# Mutating a minibinder against a Brix domain-containing protein

The starting design is an 89-residue minibinder that lays two helices across a helical stretch of its target, a eukaryotic Brix domain-containing protein. The loop after the binder's second helix and the strands beyond it add further contacts.

Target sequence: MAKRKERDDDADDAPRESARLRPSIVKDKTKRSELMAKLRREKTKEKKKRIKERNKAEEEAIALGEELLQDEEADEFAAHFNRVQTPRVLITTCPHPHKVVYPFIGELLCVIPDAIYYRRAGYPLKKIVEYATNGDFTAMIVIHENRNRINGMLIISLPEGPTAHFRVSSVVLGKKIKGHGRPTHHKPELILNNFDTRLGHRLGRMIASLFPQDPQFRGRRSVTFHNQRDFIFFRHHRFIQECGPRFTLKLMSIQKGTFDTKHGEFEWIRKASLGNGRKQFYL

Starting design: MKELKTPKLDLFRALIALAKKDKRFRRIFLEVILFILKNNKRISDINIRLFEEDGKYYLGVRYYDNGKTIRREAQSDEVKEIYEKIKSR

Backbone model:
């Protein structure tokens, strides 16, 4: 029969350090013992207070979490986050773009796992939106080019909007990045930095709805939208290696709905962009 | 490691349920809620994962705070029950 370990060593009445006490040291030992008892009581009182405060905070967090869940289920992107809807993204262009768009779109198709390209030809944007809606696409991305420069991007949530218009700048294809990484087939992790304002939250959910909710972290792929001041910097990495593309977005407007039938209604608009944004996407 | 695909809001709901019963998940959940409130975030800014690794079953969260990746996870028999229920669907 195994011998049990002894557990009631009375360590505090162990006399080793106090075994040779003089009368003044005994008096000091008695004061020390009283001080230690006081410190233990204060430590216990403080511990109990901390436990009560933590339990209250935890209860409040649970209640708030249930409220946040209800709010998330109430907006246009709830179908995505509830997995009632899997992202299916259609990427197209402005009418008659220069060839510079196609390598960029090719790299975007690698970035967004469930994206396909659809040729714009001369079709009006309304027709492409109708096609995408009828084809059960969840979003549409329109790449705008002018004079061999990619300068615009429209993200249209389907079927009901909203629509975000971005100016695009500083495009560098991944194949042009020295030492660029080659992404695997694994689904990327989406990273949204500094989307903390009411407007930022709206954009963040729109961007998140383009990507599957089941990232495969083993692939070490990350897609980053880094918002700093008025600019959103896009990056794509595999581990420490940049895969590209690189580009910068500047939000110009958020419009209600998928398209302007007569009069686009804006949720938000950058004042300098009012005329330009409408003209660019009404065509 | 074997991660199950399931709706994020269902995983968040599971995290709430686990937090009601288990101190480890309660602590994780409090951190997540404080992050959301402090930084004006939403549930969509949190990655939530249900996965198996080396015979243990985890529910975990991953998010970015001040440019730093925060990862928290815990395992329990209740998580295993959730995992197996979802896998059998």
């Amino acid at each position: 029969m195994a011998k049990r370990k002894e557990r009631d060593d009375d360590a505090d009445d162990a006399p080793r350090e106090s075994a040779r006490l003089r009368p003044s040291i005994v008096k000091d030992k008695t004061k020390r013992s009283e001080l230690m008892a006081k410190l233990r009581r204060e430590k216990t009182k403080e511990k109990k207070k901390r436990i009560k405060e933590r339990n209250k905070a935890e209860e409040e967090a649970i209640a708030l979490g249930e409220e946040l869940l209800q709010d998330e289920e109430a907006d246009e992107f709830a179908a995505h986050f509830n997995r009632v809807q899997t992202p299916r993204v259609l990427i197209t262009t402005c009418p008659h773009p220069h060839k510079v768009v196609y390598p960029f779109i090719g790299e975007l198709l690698c970035v967004i796992p469930d994206a396909i390209y659809y040729r714009r030809a001369g079709y009006p944007l309304k027709k492409i939106v109708e096609y995408a809606t009828n084809g059960d696409f969840t979003a549409m991305i329109v790449i705008h080019e002018n004079r061999n420069r990619i300068n615009g991007m429209l993200i249209i949530s389907l079927p009901e909007g909203p629509t975000a218009h971005f100016r695009v700048s500083s495009v560098v294809l991944g194949k042009k990045i020295k030492g660029h990484g080659r992404p695997t087939h694994h689904k990327p992790e989406l990273i949204l930095n500094n989307f903390d304002t009411r407007l930022g939250h709206r954009l963040g959910r729109m961007i998140a709805s383009l990507f599957p909710q089941d990232p495969q972290f083993r692939g070490r792929r990350s897609v980053t939208f880094h918002n700093q001041r008025d600019f959103i910097f896009f990056r794509h990495h595999r581990f420490i290696q940049e895969c590209g593309p690189r580009f910068t977005l500047k939000l110009m407007s958020i419009q209600k709905g998928t398209f302007d039938t007569k009069h686009g209604e804006f949720e938000w608009i950058r004042k300098a962009s009012l005329g330009n944004g409408r003209k660019q996407f009404y065509l | 490691m074997k991660e199950l695909k399931t709706p994020k809001l269902d995983l968040f709901r599971a995290l709430i349920a686990l937090a009601k019963k288990d101190k480890r998940f309660r602590r994780i959940f409090l951190e997540v809620i404080l992050f959301i409130l402090k930084n004006n975030k939403r549930i969509s800014d949190i990655n939530i994962r249900l996965f198996e690794e080396d015979g243990k079953y985890y529910l975990g969260v991953r998010y970015y705070d001040n440019g730093k990746t925060i990862r928290r996870e815990a395992q329990s028999d209740e998580v295993k029950e959730i995992y197996e229920k979802i896998k059998s669907r």

All structures and outcomes here come from computer prediction, and none has been confirmed by experiment. Each new design is made by mutating the running best, at first the starting design, and is then compared with it. Mutations always refer to the binder.

## The strands and the connecting loop

The first design carries R62M. The binder's R62, on strand 2, forms a salt bridge with target E189 and lies against target F217. In the prediction, this design is probably indistinguishable from the running best, which stays in place. M62 keeps the contact with F217 and gives up the salt bridge, suggesting that this charge pair contributes little.

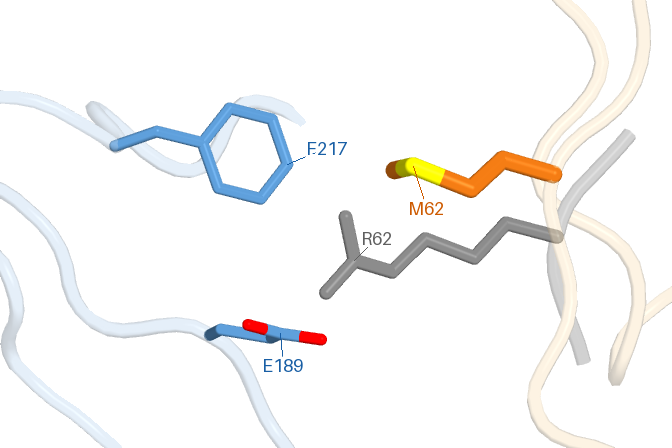
R62M beside target E189 and F217, with the old side chain in gray, the new one in orange and target residues in blue. Throughout, dashed lines are the polar contacts of just the one model drawn; the text goes by what most predictions agree on, which may be fewer bonds.

Next comes I43L, in the loop after helix 2. The binder's I43 rests against target L68 and E72, and its backbone hydrogen-bonds to E72. The binder with I43L is expected to bind less avidly than the running best, so the mutation is dropped. The binder docks differently, with L43 meeting target E58 instead. Isoleucine branches closer to the backbone than leucine does, and that shape may help hold the loop in its original seat.

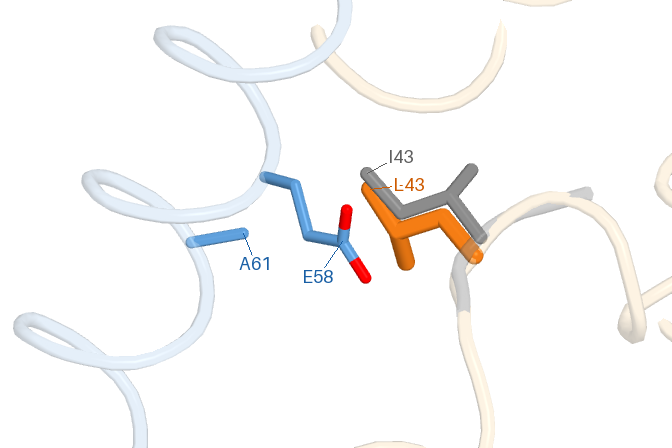
I43L with target E58 and A61, the old binder laid onto the new pose.

## The start of helix 1

K8F changes a residue whose backbone hydrogen-bonds to target Q213 and to the backbone of target F81. Once it is made, the binder is predicted to grip more tightly than the running best, and K8F is carried forward. The backbone of F8 now bonds to target N82, while binder S44 gains a hydrogen bond to target E72. The ring has no clear contact of its own, so it may act by changing how the end of the helix settles.

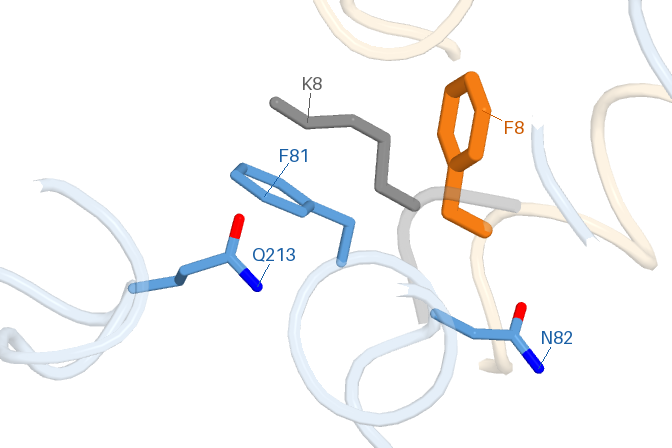
K8F with target F81, N82 and Q213.

F8N puts a small polar side chain at the same position, where phenylalanine has its backbone bonded to target N82. Predicted binding by this variant trails that of the running best, and F8 stays. The backbone of N8 returns to target F81, and binder S44 loses its bond to target E72. Both lysine and asparagine give this arrangement, which hints that a bulky nonpolar residue favors the alternative.

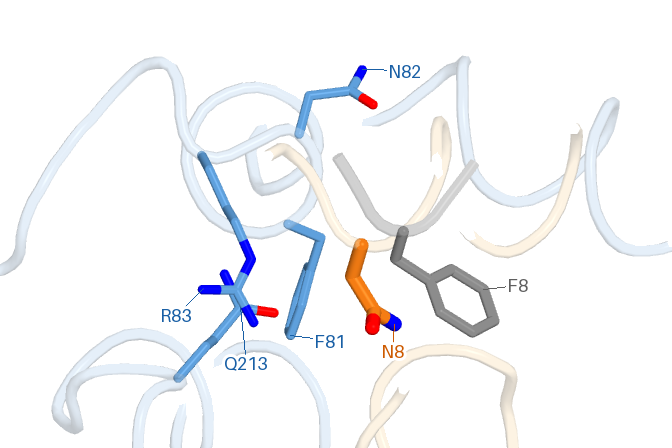
F8N with target F81, N82, R83 and Q213.

The next design pairs L9F with A19V. The binder's L9 sits among target L69, E72, E73 and N82, while its A19, farther along the helix, touches target I62. The pair comes out as probably tighter than the running best in the model, and both mutations are kept. F9 retains the leucine's partners and also reaches target A78 and F81, and V19 still meets I62. The larger ring plausibly fills this hollow better, although its effect cannot be separated from the valine's.

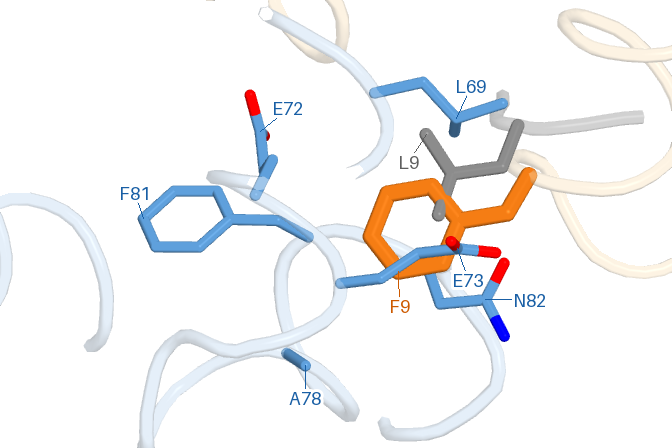
L9F among target L69, E72, E73, A78, F81 and N82.

F9Q is tried together with R71Y. The binder's F9 occupies the hollow just described, and its R71, on strand 3, has no lasting contact with the target. This binder should, by prediction, bind far less avidly than the running best, and it is set aside. Q9 touches only target L69, the binder shifts, and its F8 loses the bonds to target N82. Y71 stays clear of the target. Losing the ring is the likelier cause, but an effect of R71Y on the fold is possible.

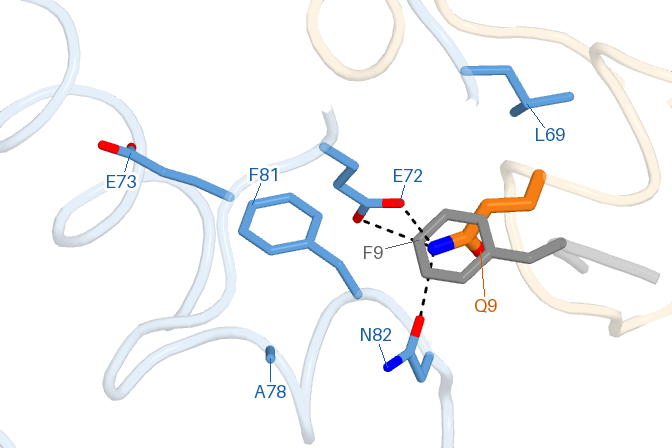
F9Q with target L69, E72, E73, A78, F81 and N82.

## The loop and the helical face

One design combines F8G, R42D and S44T. The binder's F8 lies against target N82 and R83, and its R42 touches target E72, F81 and the like-charged R205. Its S44 touches target F81 and hydrogen-bonds to target E72, R83 and Q213. With all three made, the modelled grip is much looser than that of the running best, so none is kept.

D42 gains a salt bridge with target R205 and a hydrogen bond to target H201, but brings its negative charge close to E72. T44 loses the serine's hydrogen bonds, and G8 only grazes the target. An attractive new charge pair apparently cannot offset the accompanying losses.

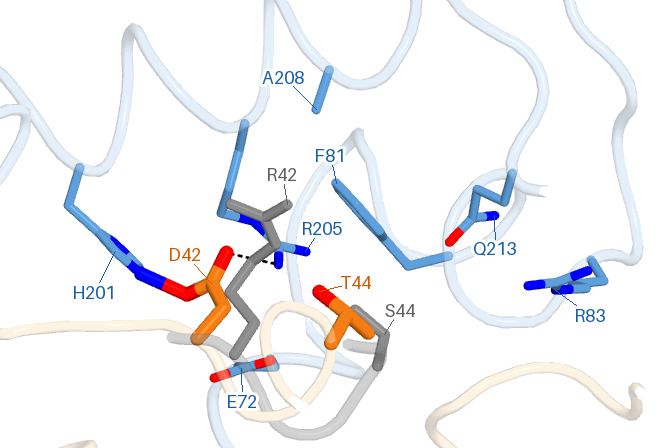
R42D and S44T with target residues including E72, F81, R83, H201 and R205.

F12Q, E73W and Q75R follow as a set. The binder's F12 covers target G65 and L69, whereas its E73 and Q75, on strand 3, have no regular partners on the target. Computed binding falls far short of the running best, and the set is discarded. The binder moves, Q12 reaches only L69, and neither strand residue engages. Glycine leaves an open patch on a helix that a flat ring can cover, so F12Q is a plausible culprit, though it is not tested alone.

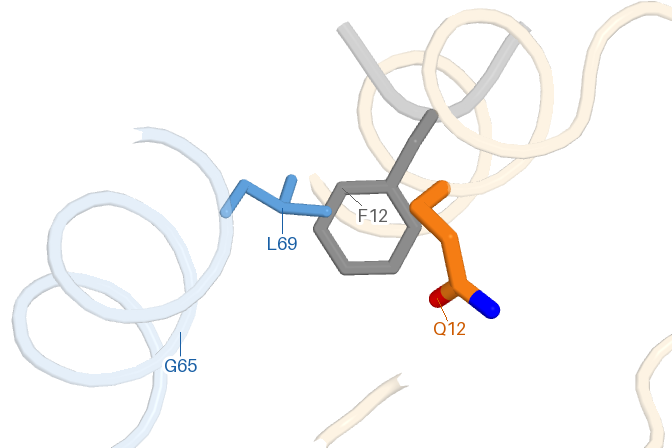
F12Q with target G65 and L69.

Another set comprises I16M, L37Y and A74L. The binder's I16 touches target E66, its L37 touches target L64, and its A74 makes no consistent contact. The prediction rates this design as probably tighter than the running best, and all three mutations go forward. In a shifted pose, M16 spans target G65 and E66, Y37 remains against L64, and L74 stays off the interface. Binder V19 also reaches target E58, and binder I36 meets target L68. The helices may seat better, but no single mutation can take the credit.

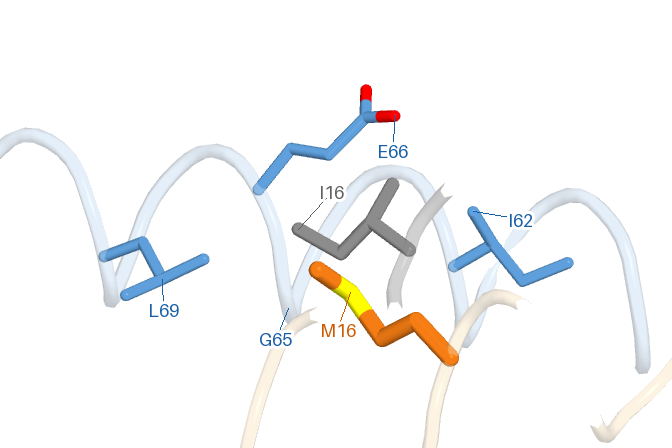
I16M with target I62, G65, E66 and L69.

## The sheet and the hydrophobic contacts

I48V shortens a strand 1 residue that hydrogen-bonds to target R83 through its backbone. The binder with I48V is expected to bind about as avidly as the running best, which is retained. V48 makes the same bond, as one might expect of a contact that does not use the side chain.

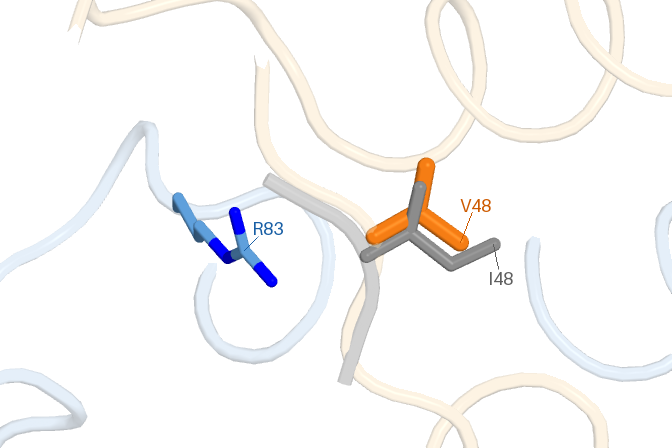
I48V beside target R83.

F9A, L11H and F29M are introduced together. The binder's F9 sits between target L69 and N82, its L11 brushes target R83, and its F29 lies on target A61 and I62. Once these are made, the predicted grip is far looser than that of the running best, and they are dropped. The model cannot place this binder reliably, so there are no new contacts to interpret. Removing an aromatic ring from each helix may leave too little to anchor it.

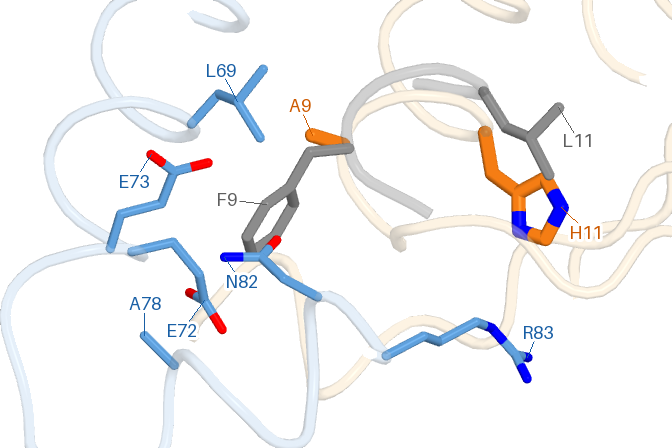
F9A and L11H with target L69, E72, E73, A78, N82 and R83.

R62N revisits strand 2, where the binder's arginine now touches only target F217. Predicted binding by the R62N variant resembles that of the running best, and R62 stays. N62 has no persistent contact with the target. Together with the methionine result, this suggests that the position matters little.

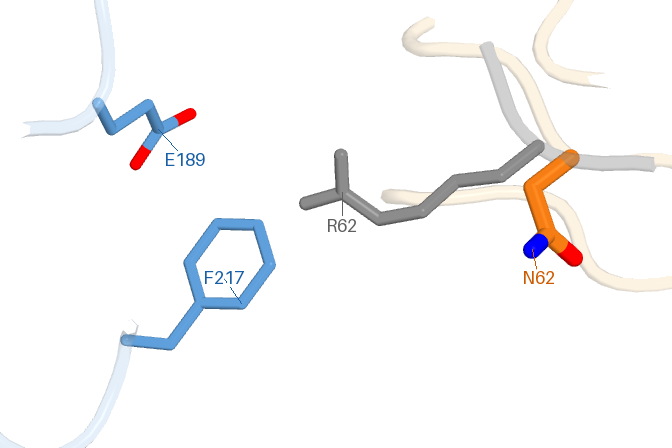
R62N with target E189 and F217.

The next design carries F9L, R26F and F29L. The binder's F9 is in its hollow and its F29 is on target A61 and I62, while its R26 touches target E58 close to the like-charged R54. The model marks this design as probably much looser than the running best, and it is not kept. F26 spreads over target A57, E58 and A61, but L9 reaches only target L69 and E72, and L29 only A61. Binder F8 also loses its bonds to target N82. The added ring seems unable to replace the two removed.

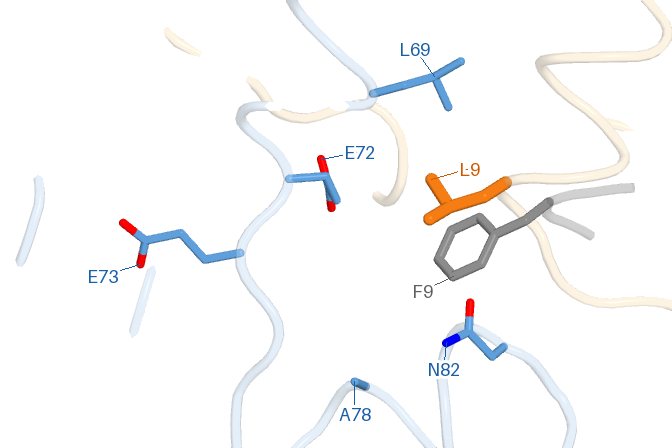
F9L with target L69, E72, E73, A78 and N82.

## Around the rim

F8M is paired with Y37R. The binder's F8 bonds to target N82 through its backbone and leans on N82 and R83, and its Y37 touches target L64. This binder is predicted to bind about as avidly as the running best, which remains unchanged. M8 and R37 reproduce those contacts. Neither position appears to require a ring, and methionine fits the idea that nonpolar bulk suffices at position 8.

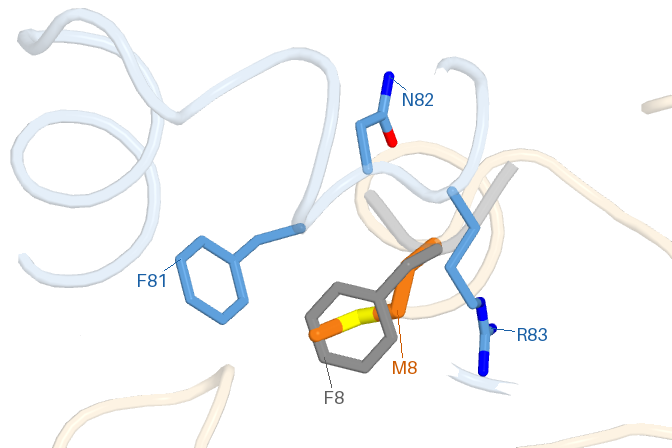
F8M with target F81, N82 and R83.

N40R alters a loop residue whose backbone hydrogen-bonds to target H201. With this mutation, the binder is expected to grip far more loosely than the running best, so N40 stays. The binder adopts another pose, in which R40 touches target L68 and its backbone bonds to target R198. Asparagine readily adopts unusual backbone angles and may support a turn that arginine does not, although the contacts alone cannot establish this.

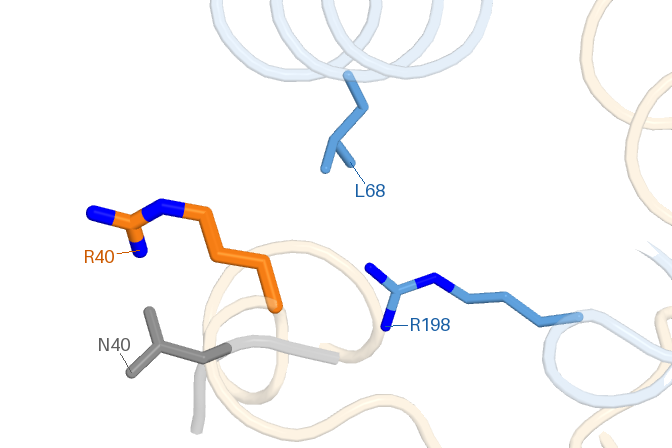
N40R with target L68 and R198, the old binder laid onto the new pose.

F9Y, K41R and R49F make up another design. The binder's F9 fills its hollow, and its K41 forms a salt bridge with target D196. Its R49 lies against target R83 and hydrogen-bonds to the backbone of target Q213. Modelled binding trails that of the running best, and the mutations are dropped. Y9 keeps the ring's contacts and adds hydrogen bonds to target E72, but R41 and F49 both disengage, and binder I48 loses its bond to R83. Those losses could explain the result, leaving tyrosine's own merit unresolved.

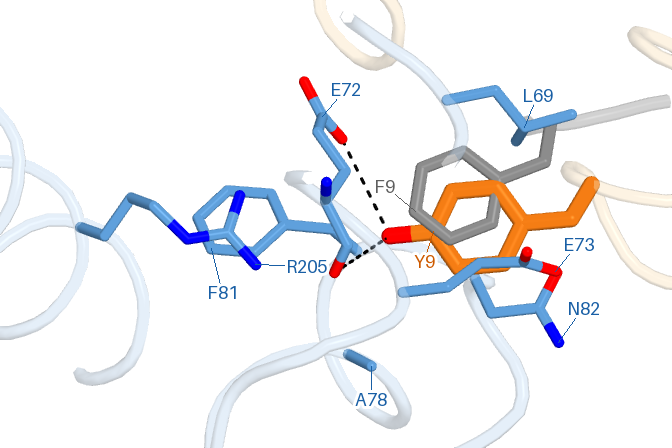
F9Y with target residues including L69, E72, E73, A78, F81 and N82.

## What the target wants

The best design overall carries K8F, L9F, I16M, A19V, L37Y and A74L. It is predicted to bind far better than the starting design, through a confidently modelled interface.

Final design: MKELKTPFFDLFRALMALVKKDKRFRRIFLEVILFIYKNNKRISDINIRLFEEDGKYYLGVRYYDNGKTIRRELQSDEVKEIYEKIKSR

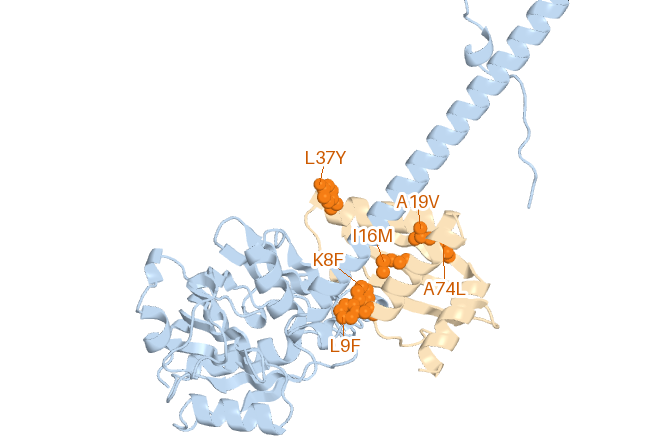
The final complex, with the target in pale blue, the binder in pale orange and side chains that differ from the start as orange spheres.

The predictions favor a broad nonpolar face against the target helix running from A61 to L69. Binder F12 and F29 provide rings there, supported by M16, V19, I33 and I36, while F9 reaches into the hollow between target L69 and N82. Every design that gives up one of these three rings for a nonaromatic residue fares much worse, although always with other mutations present. Binder position 8 appears to need a bulky nonpolar side chain, phenylalanine or probably methionine, with its backbone bonded to target N82.

In the binder's loop, the predictions favor N40 and I43, since the single replacement tried at each changes the docking and weakens computed binding. With less certainty, they favor keeping binder K41, R42, S44 and R49 for their contacts with target D196, E72 and Q213. Binder position 62 tolerates methionine or asparagine, and position 48 tolerates valine. The changes to avoid are those that shrink the aromatic anchors, make them polar or reshape the loop, even when they offer a new salt bridge or hydrogen bond in return.